Q: What surface does this minibinder cover on its target, a Fis family transcriptional regulator from Gammaproteobacteria? These are the sequences.

Target, possibly a single domain: MKKTHKKIDNQLRQALTNACEEIKDNIEEFAWLTHQVNFEQFPQSLRVSCYFSNSSSLLDATNSGTCAAIGQIIKVHLSKIAITKFDDSKQITFNSED

Starting binder: MTVEEFFEYAKENGFDKDKISKRLIKRYADKDAEAFAEELLDVLRINAGSSSPKFKEAFDNISKEEIFDYAKKHYEEVLANQ

Modelled complex:
Amino acid sequence: MKKTHKKIDNQLRQALTNACEEIKDNIEEFAWLTHQVNFEQFPQSLRVSCYFSNSSSLLDATNSGTCAAIGQIIKVHLSKIAITKFDDSKQITFNSED
Amino acid sequence: MTVEEFFEYAKENGFDKDKISKRLIKRYADKDAEAFAEELLDVLRINAGSSSPKFKEAFDNISKEEIFDYAKKHYEEVLANQ
């Protein structure tokens, strides 16, 4: 991994950590998230996968606008590290562990 | 705390390594144990701050090298059960 990509990856990891803290403070049914990125096509390649404990919680979150709220929280935290071309509707998936 | 005790504690805090690994293994079936272990550690690292203060402290204090080594062995188990 190139030295500049490692620095960006560290910043990205910290921003997503901060987002996750805010999400769990406000959205009890949220379980965890993970990310994948190809730095040759960053930031458009960034994919965030959000997980709920079960399909019922995922469905409720989808129907209530909670998933949209999670996307907005993530987008705001990424903007703090100058990642402003993140399209939460295309670059975030919502999943369940069951 | 042993790594095994840590993962039992993580499970109590919503981080069941078996469930997480079931999702991650799809991305790593053609790769190696090191890539898988790094991803499992990243999931814990990103998400520990949103758990209880005691779990975050447990994660901060446990050896990351020991977690990494455990996760590499765990990869073999997960792959075999896929």

A: It covers one face of a target helix, the neighbouring strands and the end of the chain. The binder's second and third helices make most of the contact, with the third lying against target Arg13, Leu16, Trp32 and Leu33. All structures and binding changes here are computed, not measured.

Q: Should I expect Ser50Ala in the binder to leave binding intact, or change it?

A: Leave it about intact, by prediction. Ser50, in the third helix, rests against target Cys20, Glu21 and Lys24. Alanine keeps Cys20 and Glu21 but loses Lys24, while binder Phe15 slips off target Trp32 and binder Asn47 off Cys20. The serine hydroxyl appears dispensable, but with no gain the starting design stays.

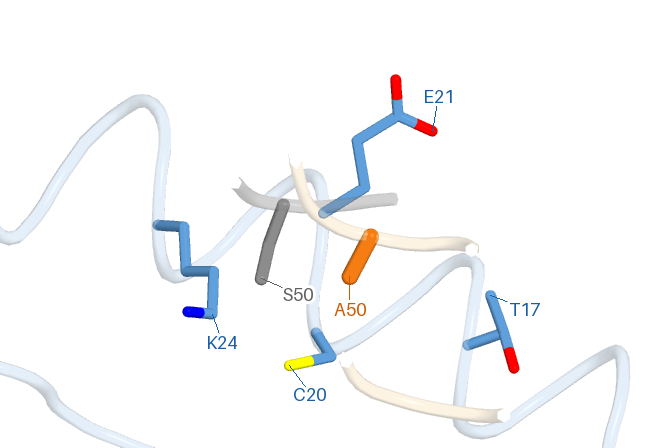
Ser50Ala near target Cys20, Glu21 and Lys24, with the old side chain gray, the new one orange and target residues blue. These views use one predicted model apiece and draw its polar contacts as dashes; the text follows the consensus of the predictions, so the two can differ.

Q: Can I order Ile20Phe with Val43Ile without worrying about losing binding?

A: No, predicted binding drops. Ile20, in the second helix, and Val43, in the third, both lean on target Trp32. Enlarging both may crowd that ring, but the model cannot place this binder reliably, so the new contacts are unknown.

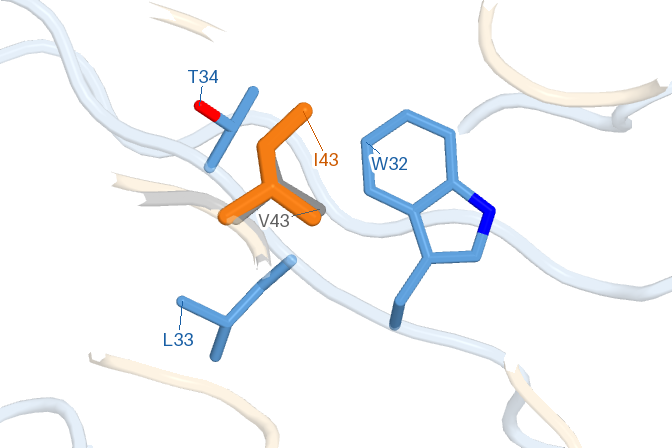
Val43Ile beside target Trp32, Leu33 and Thr34.

Q: Does Ile20Tyr with Ser52Thr strengthen binding?

A: No, modelled binding gets weaker. The binder sits differently, with Tyr20 away from target Trp32, touching target Thr17 and hydrogen bonding to Glu21. Binder position 52, in a loop, has no lasting contact before or after. The tyrosine may fit poorly where isoleucine sat, though the swaps are not separated.

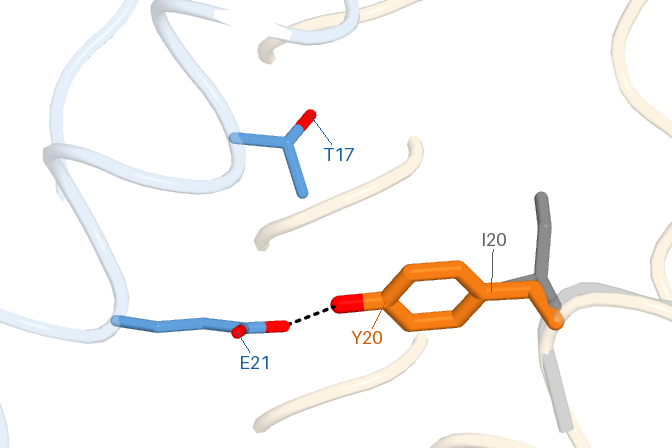
Ile20Tyr near target Thr17 and Glu21, with the old binder laid onto the new pose.

Q: Explain whether the Arg23Val and Ile46Phe design gains or loses affinity against the best design so far.

A: Neither; predicted affinity is about conserved. Arg23, in the second helix, lies against target Tyr51 and Glu97 and hydrogen bonds to the backbone of target Ser96, Glu97 and Asp98. Valine gives up the chain end and touches target Trp32 and Tyr51. In the third helix, Phe46 keeps isoleucine's contacts with target Arg13, Leu16 and Leu33, adding Thr17, Thr34 and His35. Gains and losses may cancel, and the starting design stays.

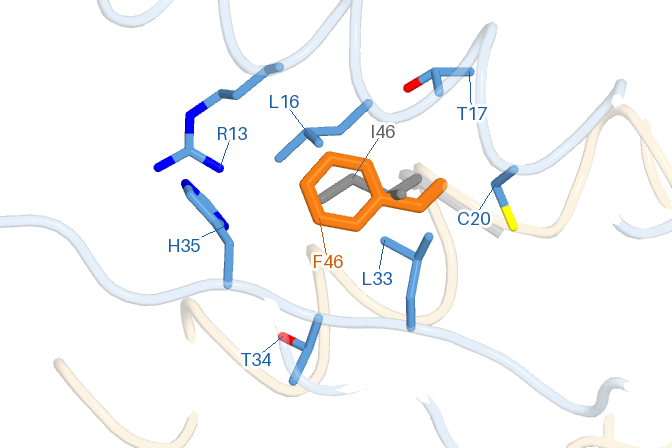
Ile46Phe among target Arg13, Leu16, Thr17, Leu33, Thr34 and His35.

Q: Should I expect Glu39Tyr with Ile46Ala to change binding?

A: Yes, greatly for the worse in the prediction. Glu39, in the third helix, hydrogen bonds to target Thr34, and Ile46 covers target Leu16 and Leu33. Alanine would leave that greasy patch underfilled, and tyrosine may be too bulky for the strand. No dependable arrangement emerges to check either idea.

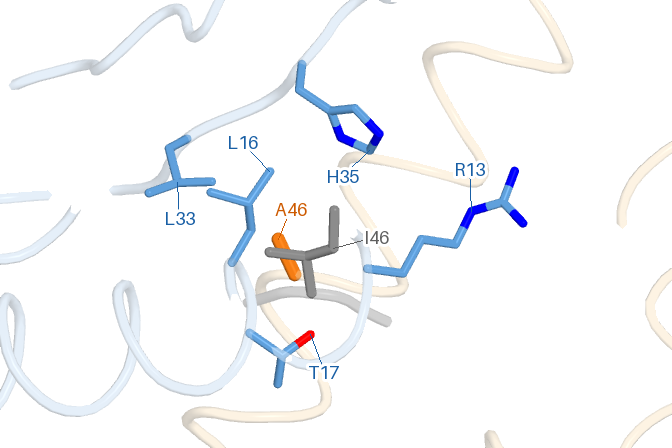
Ile46Ala near target Arg13, Leu16 and Leu33.

Q: Can I order Glu39Asn with Ser50Thr without losing binding?

A: No, binding is expected to drop. The shorter asparagine may not reach target Thr34, and threonine adds a methyl group beside target Cys20, Glu21 and Lys24. The binder's placement is uncertain, so these remain guesses.

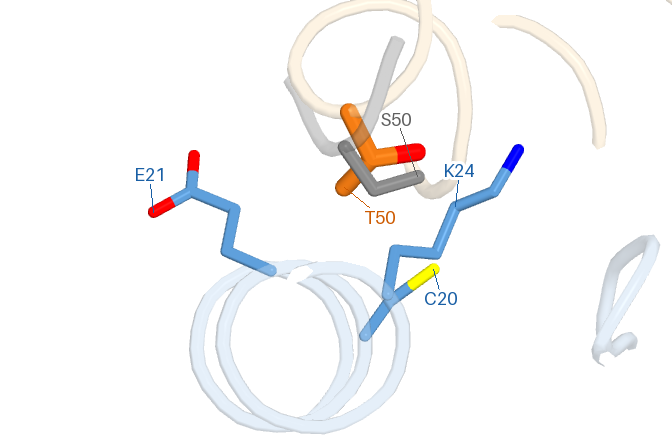
Ser50Thr beside target Cys20, Glu21 and Lys24.

Q: Does Phe15Glu with Ser50Thr strengthen binding?

A: No, computed binding weakens. Binder position 15, in a loop, trades contact with target Trp32 for a salt bridge to target Lys24. Thr50 keeps serine's neighbours and also hydrogen bonds to Lys24, while binder Ile46 loses target Arg13. The new polar bonds may not repay the lost packing, since exposed groups already bond well with water.

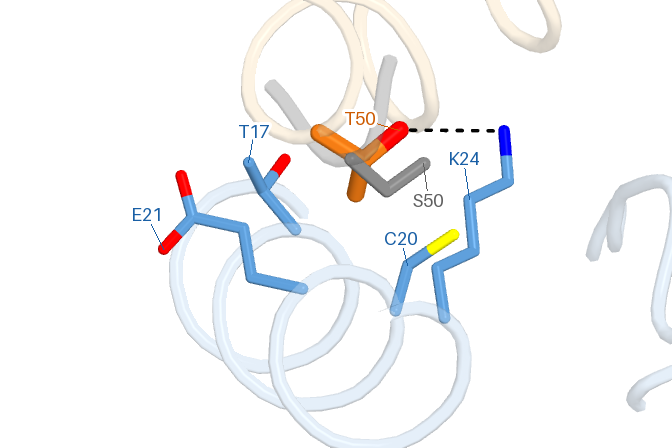
Ser50Thr with target Thr17, Cys20, Glu21 and Lys24.

Q: Does the design with Glu39Gln and Glu76Lys gain or lose affinity?

A: It gains predicted affinity and becomes the best design so far, so both swaps carry forward. Gln39 keeps the hydrogen bond to target Thr34 and adds one to the backbone of target His35. Unlike glutamate, its amide can donate as well as accept, which suits an exposed strand. Binder Tyr28 also bonds to target Gln36, while Phe15 leaves target Trp32. Position 76, in the binder's fifth helix, has no lasting contact either way. That suggests Gln39 matters more, but a charge effect from Lys76 is not excluded.

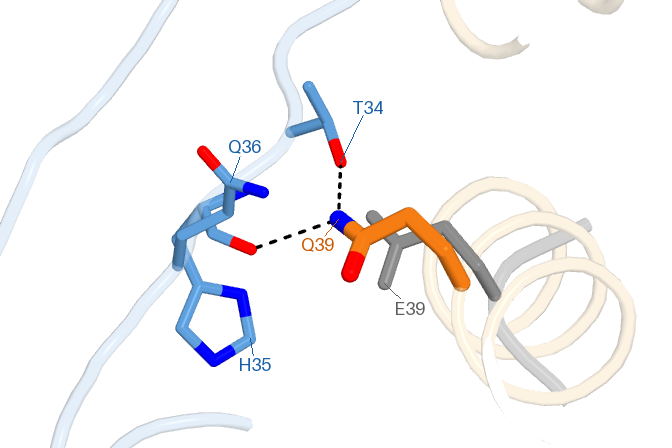
Glu39Gln beside target Thr34, His35 and Gln36.

Q: Should I expect Gln39Tyr to leave binding intact?

A: No, the prediction is far worse. The bonds to target Thr34 and His35 vanish, and tyrosine finds no stable partner. The binder shifts, its Arg27 and Tyr28 losing target Gln36 and its Arg23 losing the target Asp98 backbone. This lone swap shows that position 39 matters, probably because a slim polar side chain fits the strand where a ring cannot.

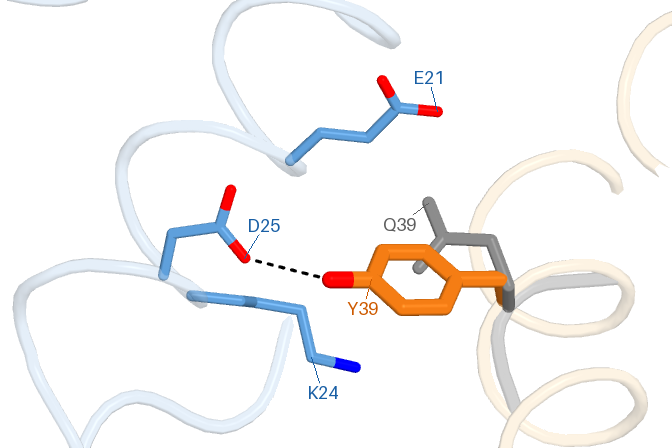
Gln39Tyr with target Glu21, Lys24 and Asp25, the old binder laid onto the new pose.

Q: Can I order Asp42Gln with Ile46Leu without worrying about binding?

A: No, modelled binding falls. Asp42, in the third helix, forms a salt bridge with target Arg13, whereas neutral glutamine only touches target His35. Leu46 keeps target Leu33 and picks up Arg13 and Thr34, but loses Leu16. Either the missing charge pair or the altered branching could be responsible.

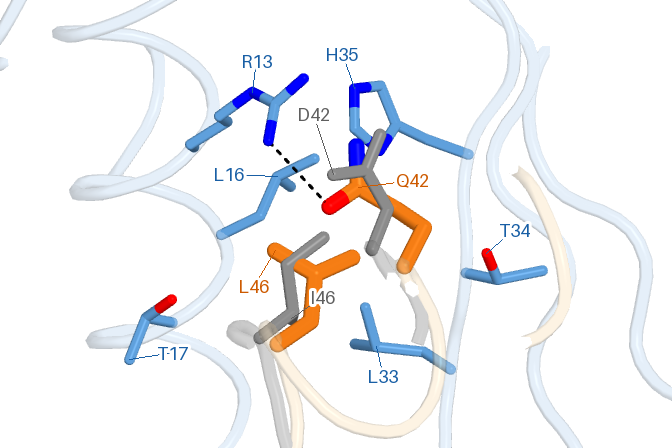
Asp42Gln and Ile46Leu near target Arg13, Leu16, Leu33, Thr34 and His35.

Q: Does Val43Glu with Arg45Gln strengthen binding?

A: No, predicted binding gets much weaker. Val43 lies against target Trp32, and Arg45, on the same binder helix, sits near the like charge of target Arg13. Burying a carboxylate against tryptophan could be costly, but the model finds no trustworthy placement to show it.

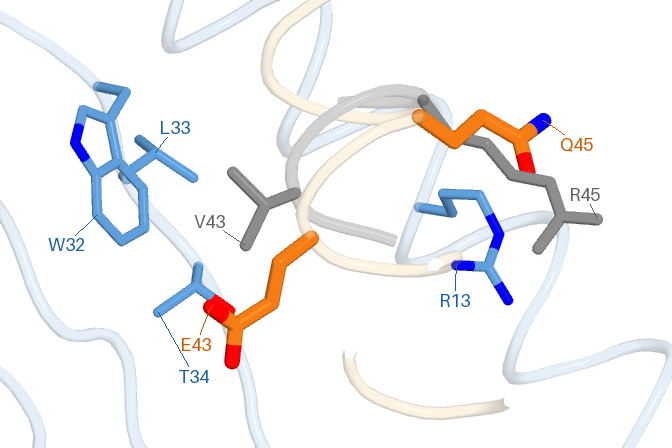
Val43Glu and Arg45Gln near target Arg13, Trp32, Leu33 and Thr34.

Q: Explain whether Arg45Gln alone gains or loses affinity.

A: It gains affinity in the model and carries forward in the best design so far. Glutamine rests against target Arg13, presumably relieving the repulsion between arginines. Binder Gln39 gains a hydrogen bond to target Gln36, and binder Asp42 one to target Thr34. This also points to Val43Glu as the harmful swap in the previous design.

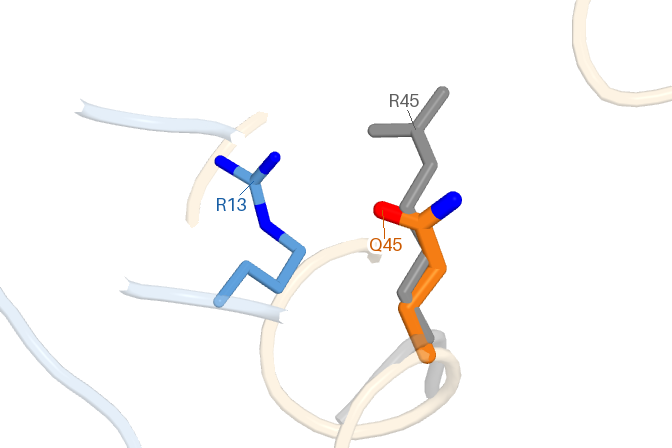
Arg45Gln beside target Arg13.

Q: Should I expect Ser50Ala to change binding on this background?

A: No, predicted binding stays about level. Serine here touches target Glu21 and Lys24, and alanine touches Cys20 and Glu21. Either small residue seems to serve, and Ser50 stays.

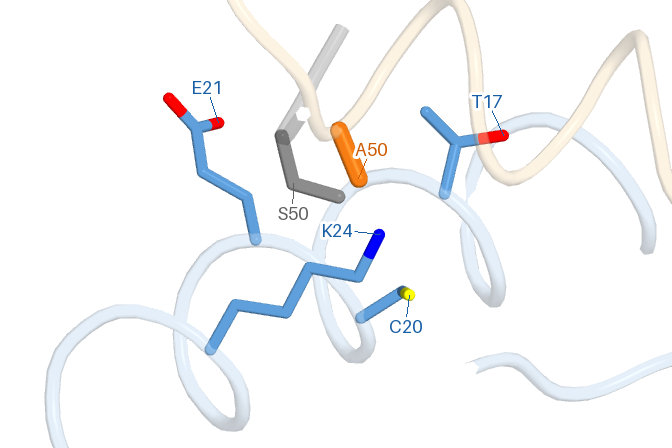
Ser50Ala near target Cys20, Glu21 and Lys24.

Q: Can I order Ile20Tyr with Gln39Glu without losing binding?

A: No, expect a large drop. Tyr20 keeps contact with target Trp32 this time. Glu39 still bonds to target Thr34 and Gln36 but loses the His35 backbone, and a new bond from binder Ser51 to target Lys24 does not rescue the design. The lost backbone bond fits a preference for glutamine, but these modest contact changes do not explain so large a fall.

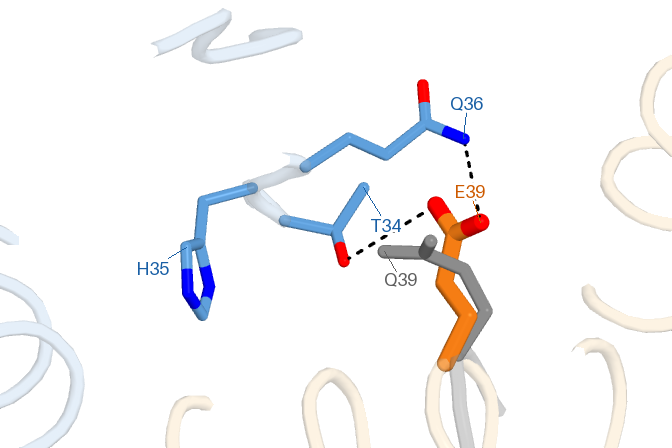
Gln39Glu beside target Thr34, His35 and Gln36.

Q: Does Ile20Tyr with Ile46Tyr strengthen binding?

A: No, computed binding is much weaker. The isoleucines cover target Trp32 and the Leu16 and Leu33 patch, and the new design has no reliable placement. Phenylalanine was tolerated at 46 alongside Arg23Val, so ring size alone is a poor explanation. A buried hydroxyl, or Tyr20, may be the trouble.

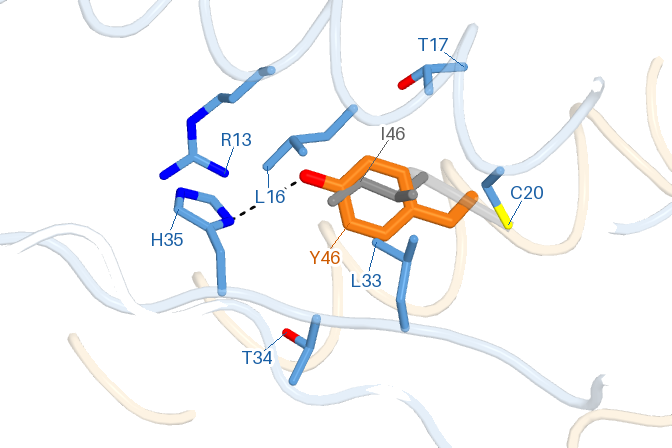
Ile46Tyr among target Arg13, Leu16, Leu33 and His35.

Q: Does the design with Tyr28Leu and Ile46His gain or lose affinity?

A: It loses a great deal of predicted affinity. Tyr28, in a binder loop, hydrogen bonds to target Gln36, which leucine only grazes. His46 keeps target Arg13 and Leu33 and bonds to Thr17 and His35, but loses Leu16. Binder Gln39 also lets go of target Gln36, and binder Asp42 loses its bond to target Thr34. Both a loosened polar network and a polar ring on a greasy patch could contribute.

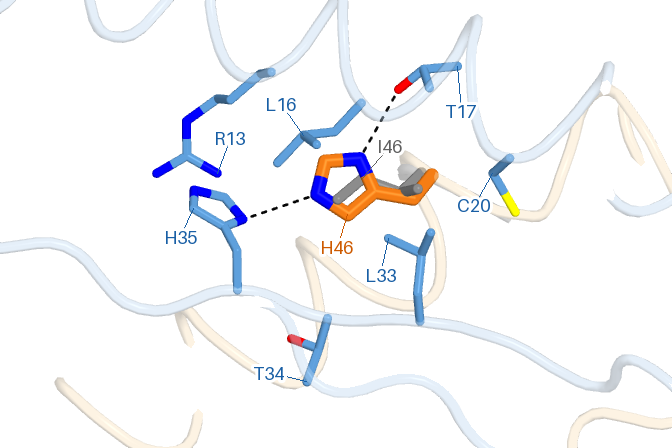
Ile46His among target Arg13, Leu16, Thr17, Leu33 and His35.

Q: Should I expect Arg23Asn with Arg27Glu to leave binding intact, or change it?

A: Change it for the better, by prediction, and both swaps join the best design so far. Asn23 keeps target Tyr51, Glu97 and the bond to the Glu97 backbone, giving up the backbone bonds to Ser96 and Asp98. A turn along the second helix, Arg27 bonds to target Gln36 and Ser49, whereas Glu27 bonds to Ser49 and Tyr51, whose hydroxyls suit a carboxylate. Binder Leu24 now meets target Trp32. Binder Tyr28 moves its hydrogen bond to target Ser49 while resting on Gln36. Shorter side chains may let the helix settle closer, though neither swap can take sole credit.

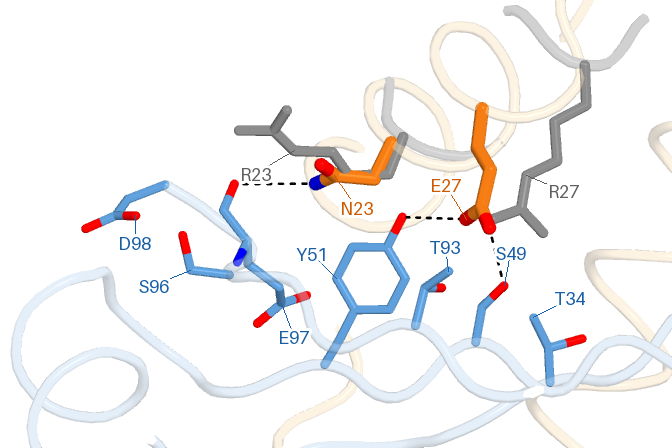
Arg23Asn and Arg27Glu near target Ser49, Tyr51, Ser96, Glu97 and Asp98.

Q: Can I order Leu24Ala with Ile46Val without worrying about binding?

A: No, predicted binding drops sharply. Alanine, in the second helix, no longer reaches target Trp32, and binder Asn23 loses target Glu97. Val46 keeps target Arg13, Leu16 and Leu33, though with less bulk. The contacts point toward Leu24Ala, but thinner packing at 46 may share the blame.

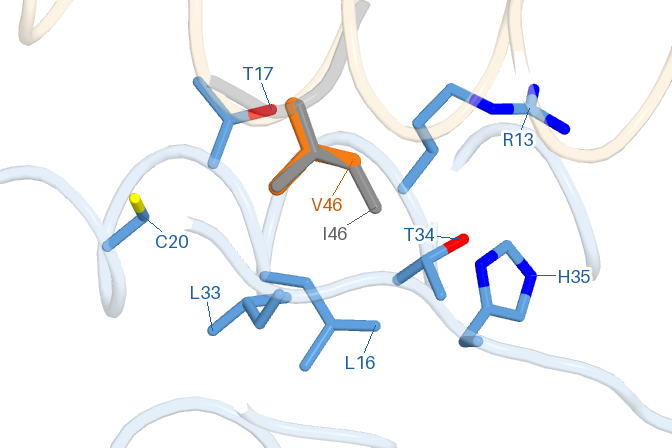
Ile46Val near target Arg13, Leu16 and Leu33.

Q: Which design is best overall?

A: The one carrying Arg23Asn, Arg27Glu, Glu39Gln, Arg45Gln and Glu76Lys. Its predicted binding is far better than the starting design's, and its interface is modelled with confidence.

Final binder: MTVEEFFEYAKENGFDKDKISKNLIKEYADKDAEAFAEQLLDVLQINAGSSSPKFKEAFDNISKEEIFDYAKKHYKEVLANQ

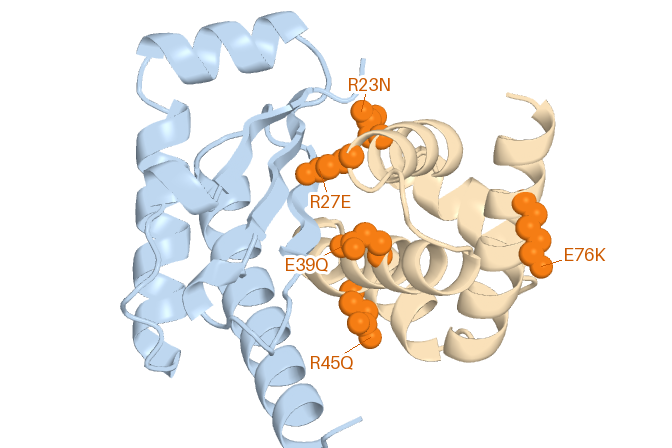
The whole final complex, with the target pale blue, the binder pale orange and side chains that differ from the start as orange spheres.

Q: What does this target want from a binder?

A: The predictions favor a nonpolar core bordered by well-matched polar groups. Binder Ile20, Leu24 and Val43 surround target Trp32, and binder Ile46 covers target Leu16 and Leu33. Binder Asn47 bonds to the target Leu33 backbone, though no swap tests it.

Around that core, they favor glutamine at binder 39 for the target strand from Thr34 to Gln36, and Asp42 with neutral Gln45 facing target Arg13. Binder Asn23, Glu27 and Tyr28 supply hydrogen bonds to target Glu97, Tyr51 and Ser49. Binder position 50 accepts serine or alanine.

The clearest things to avoid are tyrosine at binder 39, a negative charge at 43 and arginine at 45. The predictions also disfavor designs with an aromatic ring at 20, alanine at 24, or smaller or polar residues at 46, although each of those swaps comes paired with another, so its own cost is uncertain.